The target is the enhanced serine sensitivity protein SseB C-terminal domain-containing protein from Bacteria, possibly just one domain of it.

Target sequence: MHVGLCPPSVPTDALVPALQALFTREPAVRAAYLVEMHRGAERSDVSLMLTLAVTKGSEERLVQLTSLELNSLSPPPAMAVSMTCVSPDAPPPEYCHHGIQFYGT

Starting minibinder sequence: QNALFNYINYLLSKKFRELYNEQVSKEDLDEEEKKIVFEKLKKKLWSLAEDIASDVVKKFGAEKFSKEDIKRIVDIVEDQADVHLQQ

Backbone model:
Amino acid sequence: MHVGLCPPSVPTDALVPALQALFTREPAVRAAYLVEMHRGAERSDVSLMLTLAVTKGSEERLVQLTSLELNSLSPPPAMAVSMTCVSPDAPPPEYCHHGIQFYGT
Amino acid sequence: QNALFNYINYLLSKKFRELYNEQVSKEDLDEEEKKIVFEKLKKKLWSLAEDIASDVVKKFGAEKFSKEDIKRIVDIVEDQADVHLQQ
């Protein structure tokens, strides 16, 4: 119950353009969102949740491609990035409203 | 940092959601009963993570993941799961 959500608190100026470039080449990705997850007031266990609106059937392929792109970043992302996929045909999950949309619409 | 770290994280999160949905669809559970199922499944995340990591390591011929890596994966998936429950 103690997971807070906010926009990324770390710079995304390497991560976002790299993923935008990848997704421009991948029509299966319709939208992408970032939200920061944290626990407690000290924010000691922070991570980013990357939500991909991906056409059904392309989820695993796009997760693999996105994972490779994240792993190629130099410097590495300032906090761990987790991924989840959602349908592009439904409204984005409520938690996406606490972060940013950086691709699509 | 491991290229497979993010992939294992995705697989664990997906497996957790599948198991949760299977459990709650078997019966007509109220919200408190669903929370009990959810908390029980969170306690299994460690063993699930080890199984998934072992399978992925075998499939890709990769080096075994450390306990520290597995703990990090589990912690992140617990956070994701808690966020999805807040929905």

All structures and effects described here are computed predictions, and no binding has been measured.

## Mutant 1: K59E

Problem: What does K59E, in helix 2 of the binder, do to the starting design?

Solution: The predicted effect is neutral, so the starting design remains the current lead. Neither side chain makes steady contact with the target, which probably explains why reversing the charge matters little.

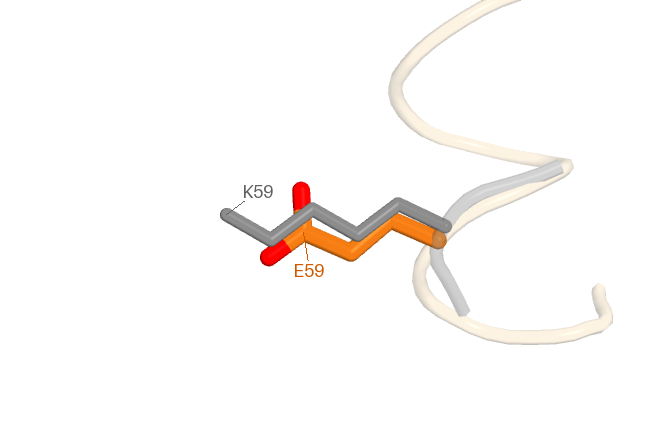
Close-up of K59E, with the old side chain gray and the new one orange; target residues would be blue, but none is close enough to draw. These views use one predicted model apiece and draw its polar contacts as dashes; only those that persist from model to model count as bonds in the text.

## Mutant 2: D79E

Problem: How does the binder fare with D79E, a longer acid in helix 3?

Solution: No real change is expected, and D79 stays. The aspartate packs against target V3 and M37 and forms a salt bridge with target R39. Glutamate keeps only M37, but reaches target D45 and hydrogen-bonds to target S47, an apparently even exchange.

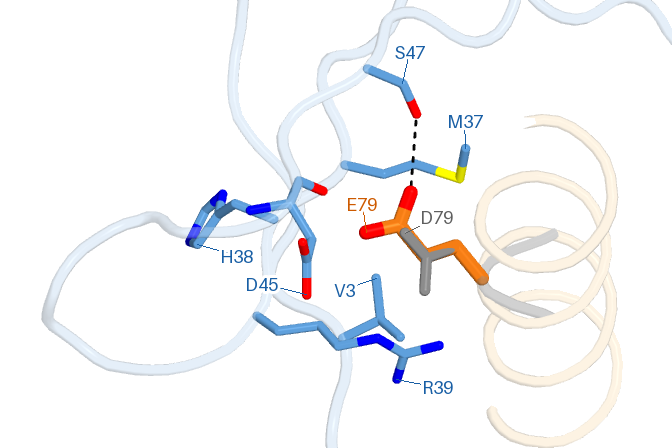
D79E with target V3, M37, H38, R39, D45 and S47.

## Mutant 3: R17L

Problem: What follows from R17L in the binder's helix 1?

Solution: The modelled interface holds level, and the substitution is dropped. R17 only grazes target T84, and leucine finds no steady partner. Nearby, binder Y10 gains packing with target C85, while binder H84 loses its hydrogen bond to target Y95.

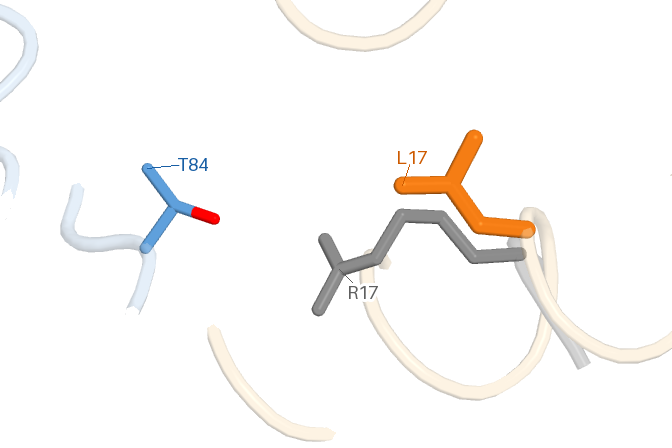
R17L with target T84.

## Mutant 4: Y7N and Q87Y

Problem: What happens with Y7N in binder helix 1 and Q87Y in the C-terminal tail?

Solution: There is no predicted gain or loss, and neither is kept. Y7 packs against target E60 and Q64 and hydrogen-bonds to E60, whereas the smaller asparagine merely brushes the surface. Q87 lies against target E94 and Y95, bonding to the E94 backbone. Tyrosine instead packs with target L5, Y95 and H98 and bonds to the target V3 backbone. The two effects may cancel.

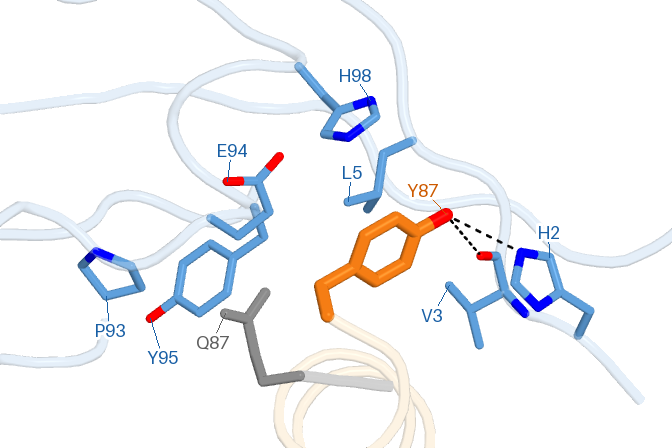
Q87Y with target H2, V3, L5, P93, E94, Y95 and H98.

## Mutant 5: I76F

Problem: How does I76F in binder helix 3 affect the complex?

Solution: It is predicted to destabilize the complex severely and is discarded. I76 rests against target S47, and phenylalanine touches target A80 as well. However, binder D79 loses contact with target V3, and binder H84 loses its bond to target Y95. The rigid ring may disturb how the helix sits.

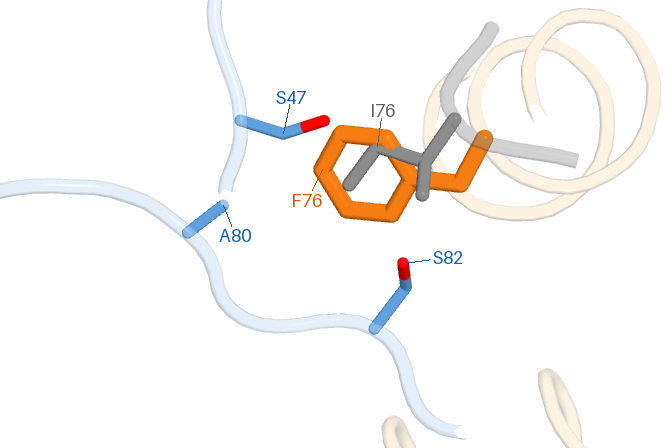
I76F with target S47, A80 and S82.

## Mutant 6: A3N and Y10H

Problem: What is the effect of A3N with Y10H, both in binder helix 1?

Solution: The predicted effect is negative, so both are dropped. Binder N3 keeps alanine's packing against target N71 and adds a backbone hydrogen bond. H10 keeps tyrosine's contact with target V63 and bonds to target E60, which also gains a salt bridge from binder K14. Binder Y7, though, loses its hold on E60. The new polar contacts may not repay that loss, but neither substitution can be blamed alone.

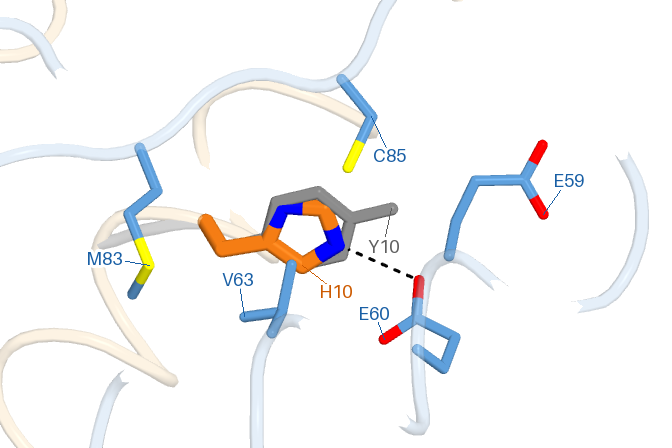
Y10H with target E59, E60, V63, M83 and C85.

## Mutant 7: D79Y

Problem: How does an aromatic ring, introduced by D79Y, fare in binder helix 3?

Solution: It is expected to hurt, and D79 stays. Tyrosine packs against target M37, R39 and D45, giving up the V3 contact and the R39 salt bridge. Glutamate lost those too without penalty, so a bulky ring among charged neighbours is the likelier problem.

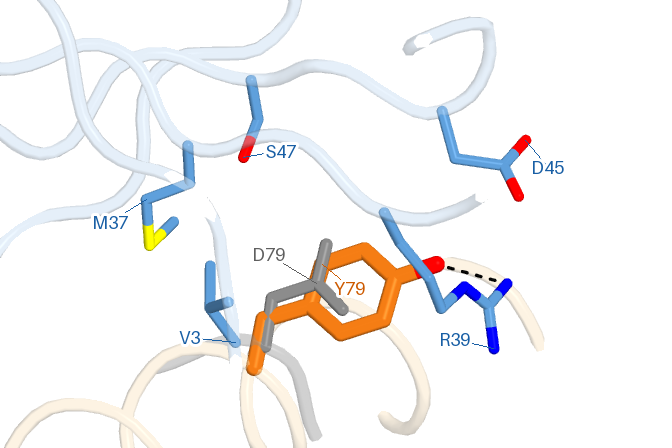
D79Y with target V3, M37, R39, D45 and S47.

## Mutant 8: N6Y

Problem: What does N6Y do in binder helix 1?

Solution: The modelled interface improves, and this mutant becomes the current lead. Asparagine packs against target M83, while tyrosine reaches target S67, L70 and V81. Its ring probably covers a partly hydrophobic patch between a target helix and strand that a short amide cannot fill.

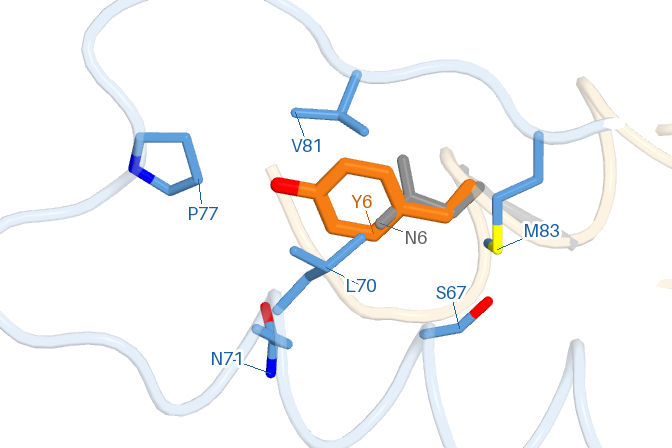
N6Y with target S67, L70, N71, P77, V81 and M83.

## Mutant 9: K34R

Problem: Does K34R in binder helix 2 alter the current lead, which now carries N6Y?

Solution: The predicted effect is negligible, and K34 stays. The substitution preserves the positive charge, and neither residue has a steady target contact.

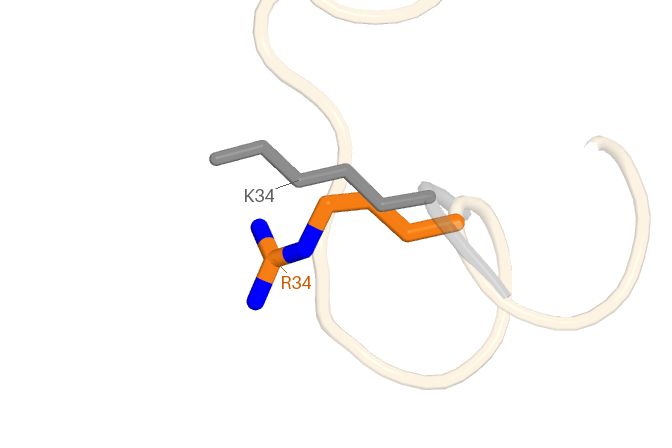
K34R, with no target residue near enough to draw.

## Mutant 10: Q86S

Problem: What comes of Q86S at the end of binder helix 3?

Solution: It is expected neither to help nor to hurt, and is not kept. In the current lead, Q86 hydrogen-bonds to target H2 and the target V3 backbone. The shorter serine loses both bonds, suggesting that they add little, perhaps because water can replace them.

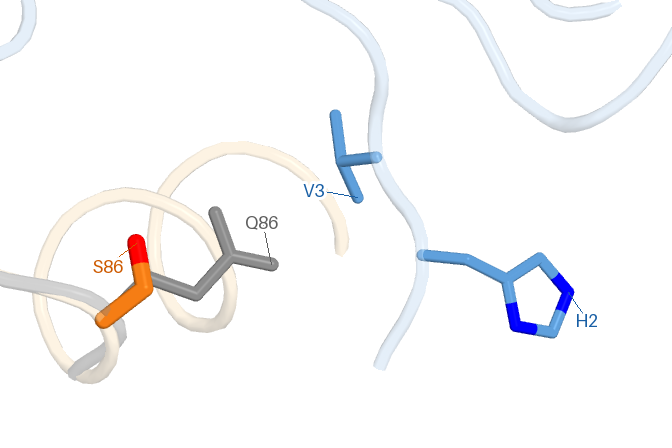
Q86S with target H2 and V3.

## Mutant 11: A3L and V83I

Problem: How do the larger side chains of A3L in binder helix 1 and V83I in helix 3 fare together?

Solution: The result is a predicted loss, and both are dropped. Binder position 3 still meets target S67, L68 and N71, and binder position 83 still meets target V3, L5, M37 and Y95. Binder H84 loses its bond to Y95, but that also happens in neutral mutants. The contacts leave the result unexplained, though crowding at either site is possible.

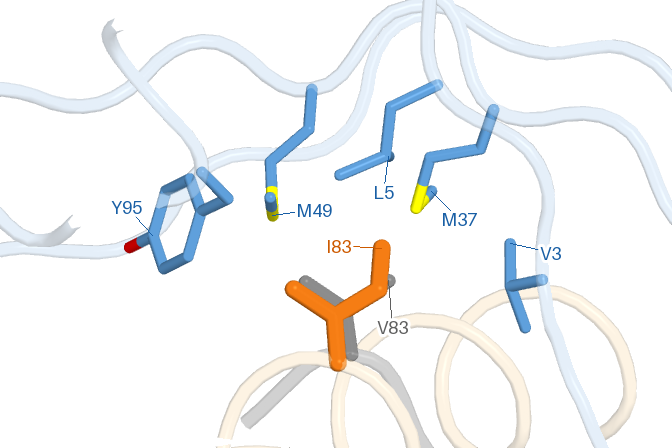
V83I with target V3, L5, M37, M49 and Y95.

## Mutant 12: N2R and I76K

Problem: What follows when the binder gains positive charges through N2R near its N-terminus and I76K in helix 3?

Solution: The modelled interface deteriorates sharply, so neither is kept. Arginine packs against target N71, which asparagine only skims. Lysine retains the contact with target S47, but binder D79 loses target V3, as it does with I76F. A long, charged side chain may fit poorly at 76, although N2R could contribute.

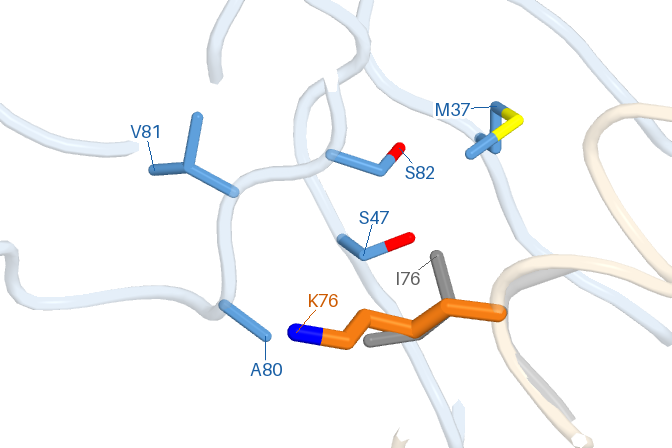
I76K with target M37, S47, A80, V81 and S82.

## Mutant 13: Y7F and D82I

Problem: What is the effect of Y7F in binder helix 1 with D82I in helix 3?

Solution: The pair is predicted to stabilize the complex, and both join N6Y in the current lead. F7 lacks the hydroxyl that bonded to target E60 but still packs against E60 and target Q64. D82 touches target V3 and forms a salt bridge with target R39, whereas isoleucine spreads across target M1, H2 and V3. Binder E78 now pairs with R39. Broader nonpolar packing with a replacement salt bridge is a plausible explanation, but the credit cannot be divided.

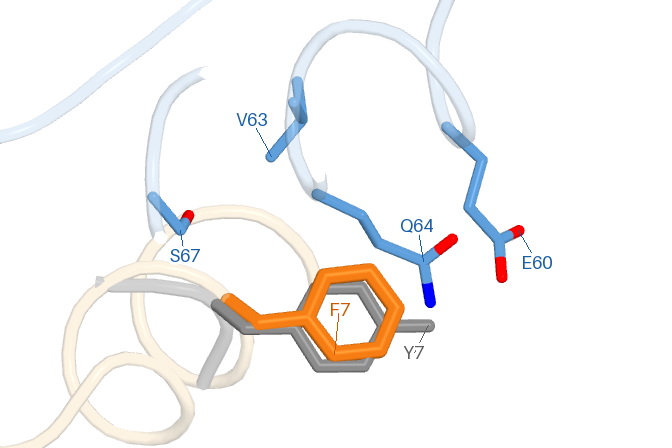
Y7F with target E60, V63, Q64 and S67.

## Mutant 14: K43G and I76L

Problem: How does the binder respond to K43G in helix 2 and I76L in helix 3?

Solution: The modelled interface is essentially as good as before, and the current lead stands. Position 43 has no steady target contact either way. I76 now lightly touches target M37, S47, A80 and S82. Leucine packs against A80, while binder Q80 loses its hydrogen bond to S82. An aliphatic side chain of the same size seems acceptable here.

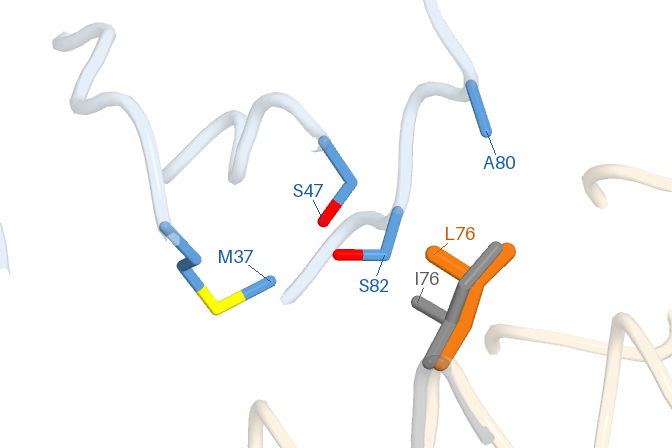
I76L with target M37, S47, A80 and S82.

## Mutant 15: E63P and D79A

Problem: What happens with E63P in a binder loop and D79A in helix 3?

Solution: No net effect is predicted, and neither is carried forward. Position 63 makes no steady target contact before or after. Alanine keeps target M37 but loses target V3 and the salt bridge to target R39. As with D79E, that bridge appears dispensable.

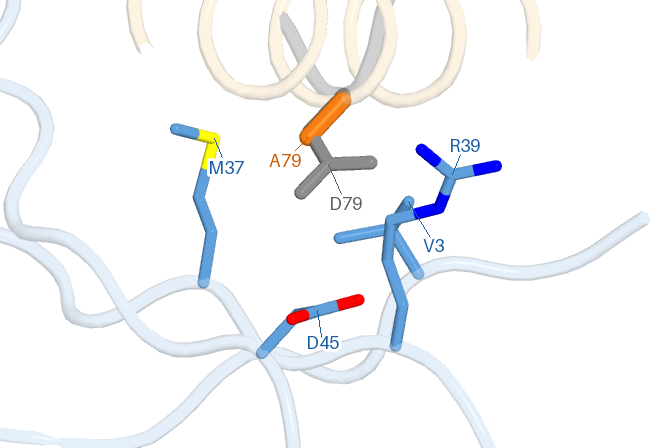
D79A with target V3, M37, R39 and D45.

## Mutant 16: E39W and V83Q

Problem: What do E39W in binder helix 2 and V83Q in helix 3 do together?

Solution: They bring a large predicted loss and are discarded. Binder position 39 has no steady target contact in either form. Glutamine at 83 keeps target V3, L5 and Y95 but loses target M37. Binder Q80 also loses its bond to the target M83 backbone, and binder Q87 its packing with Y95. A polar amide in this hydrophobic patch is the likelier cause, though it is not tested alone.

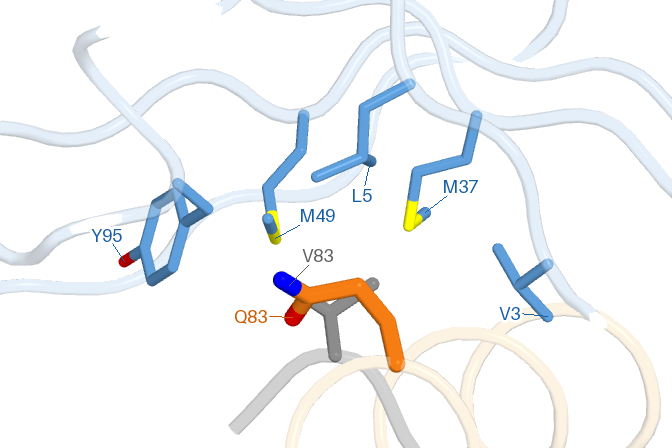
V83Q with target V3, L5, M37, M49 and Y95.

## Mutant 17: I76F

Problem: How does I76F fare in a binder that now carries N6Y, Y7F and D82I?

Solution: The predicted effect is again strongly negative, and I76 stays. Phenylalanine presses against target S47 and A80, which isoleucine only brushes. Since leucine is tolerated, the space probably suits a compact aliphatic group better than a ring.

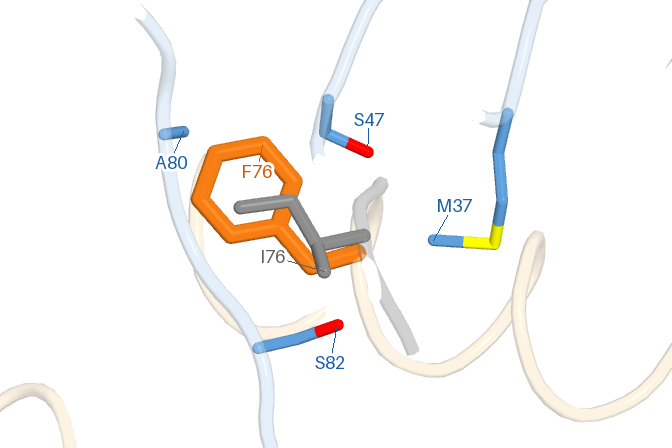
I76F with target M37, S47, A80 and S82.

## Mutant 18: N2Q and Q87E

Problem: What results from N2Q and Q87E, at opposite ends of the binder?

Solution: The pair is expected to hurt, and neither is kept. Position 2 only grazes target N71 in both forms. E87 retains glutamine's packing and backbone hydrogen bonds with target E94 and Y95, and adds target P93. It also brings a negative charge close to E94, so repulsion may be responsible, although N2Q is not ruled out.

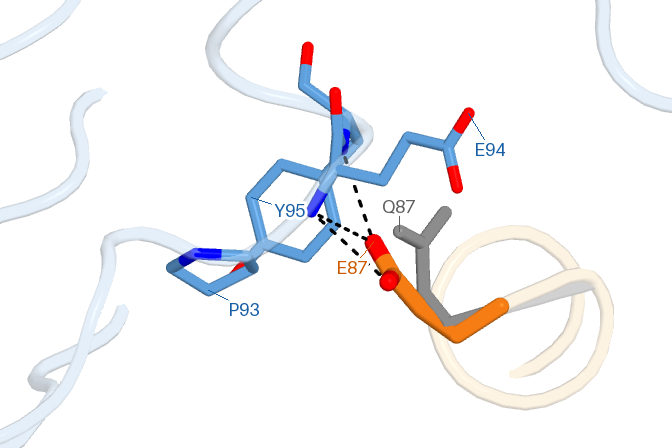
Q87E with target P93, E94 and Y95.

## What the target wants

The best design overall is mutant 13, which carries N6Y, Y7F and D82I and is a large predicted gain over the start.

Final sequence: QNALFYFINYLLSKKFRELYNEQVSKEDLDEEEKKIVFEKLKKKLWSLAEDIASDVVKKFGAEKFSKEDIKRIVDIVEDQAIVHLQQ

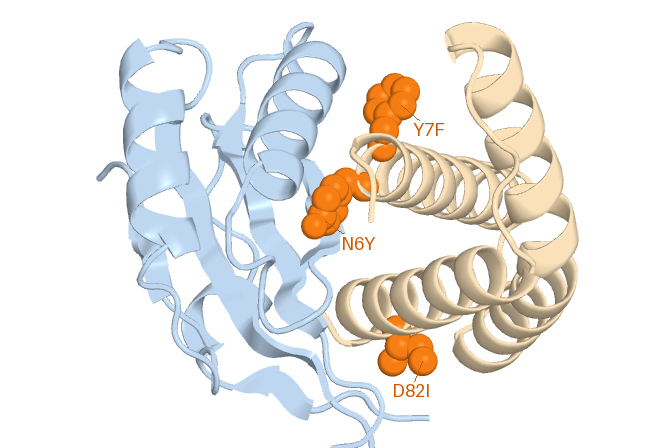
The final complex, with the target pale blue, the binder pale orange and side chains that differ from the start as orange spheres.

The predictions favor an interface carried by binder helices 1 and 3. In helix 1, they favor tyrosine at 6, against target S67, L70, N71, V81 and M83, the only gain traced to a single substitution. Around it, the best design has a small A3 by target N71 and aromatic rings at 7 and 10, against target E60, Q64 and V63.

In helix 3, they favor isoleucine or leucine at 76 and valine at 83, on the patch formed by target V3, L5, M37 and Y95. Isoleucine at 82 covers the target's N-terminus, though its benefit is seen only together with Y7F. Binder Q80, never varied, hydrogen-bonds to target S82 and the M83 backbone, while H84 and an uncharged Q87 lie against target Y95. The salt bridge from binder D79 and the hydrogen bonds from Q86 appear optional.

The predictions argue most clearly against phenylalanine at binder position 76 and tyrosine at 79. With less certainty, because the evidence comes from paired substitutions, they also disfavor lysine at 76, larger residues at 3, histidine at 10, isoleucine or glutamine at 83, and an acid at 87 beside target E94.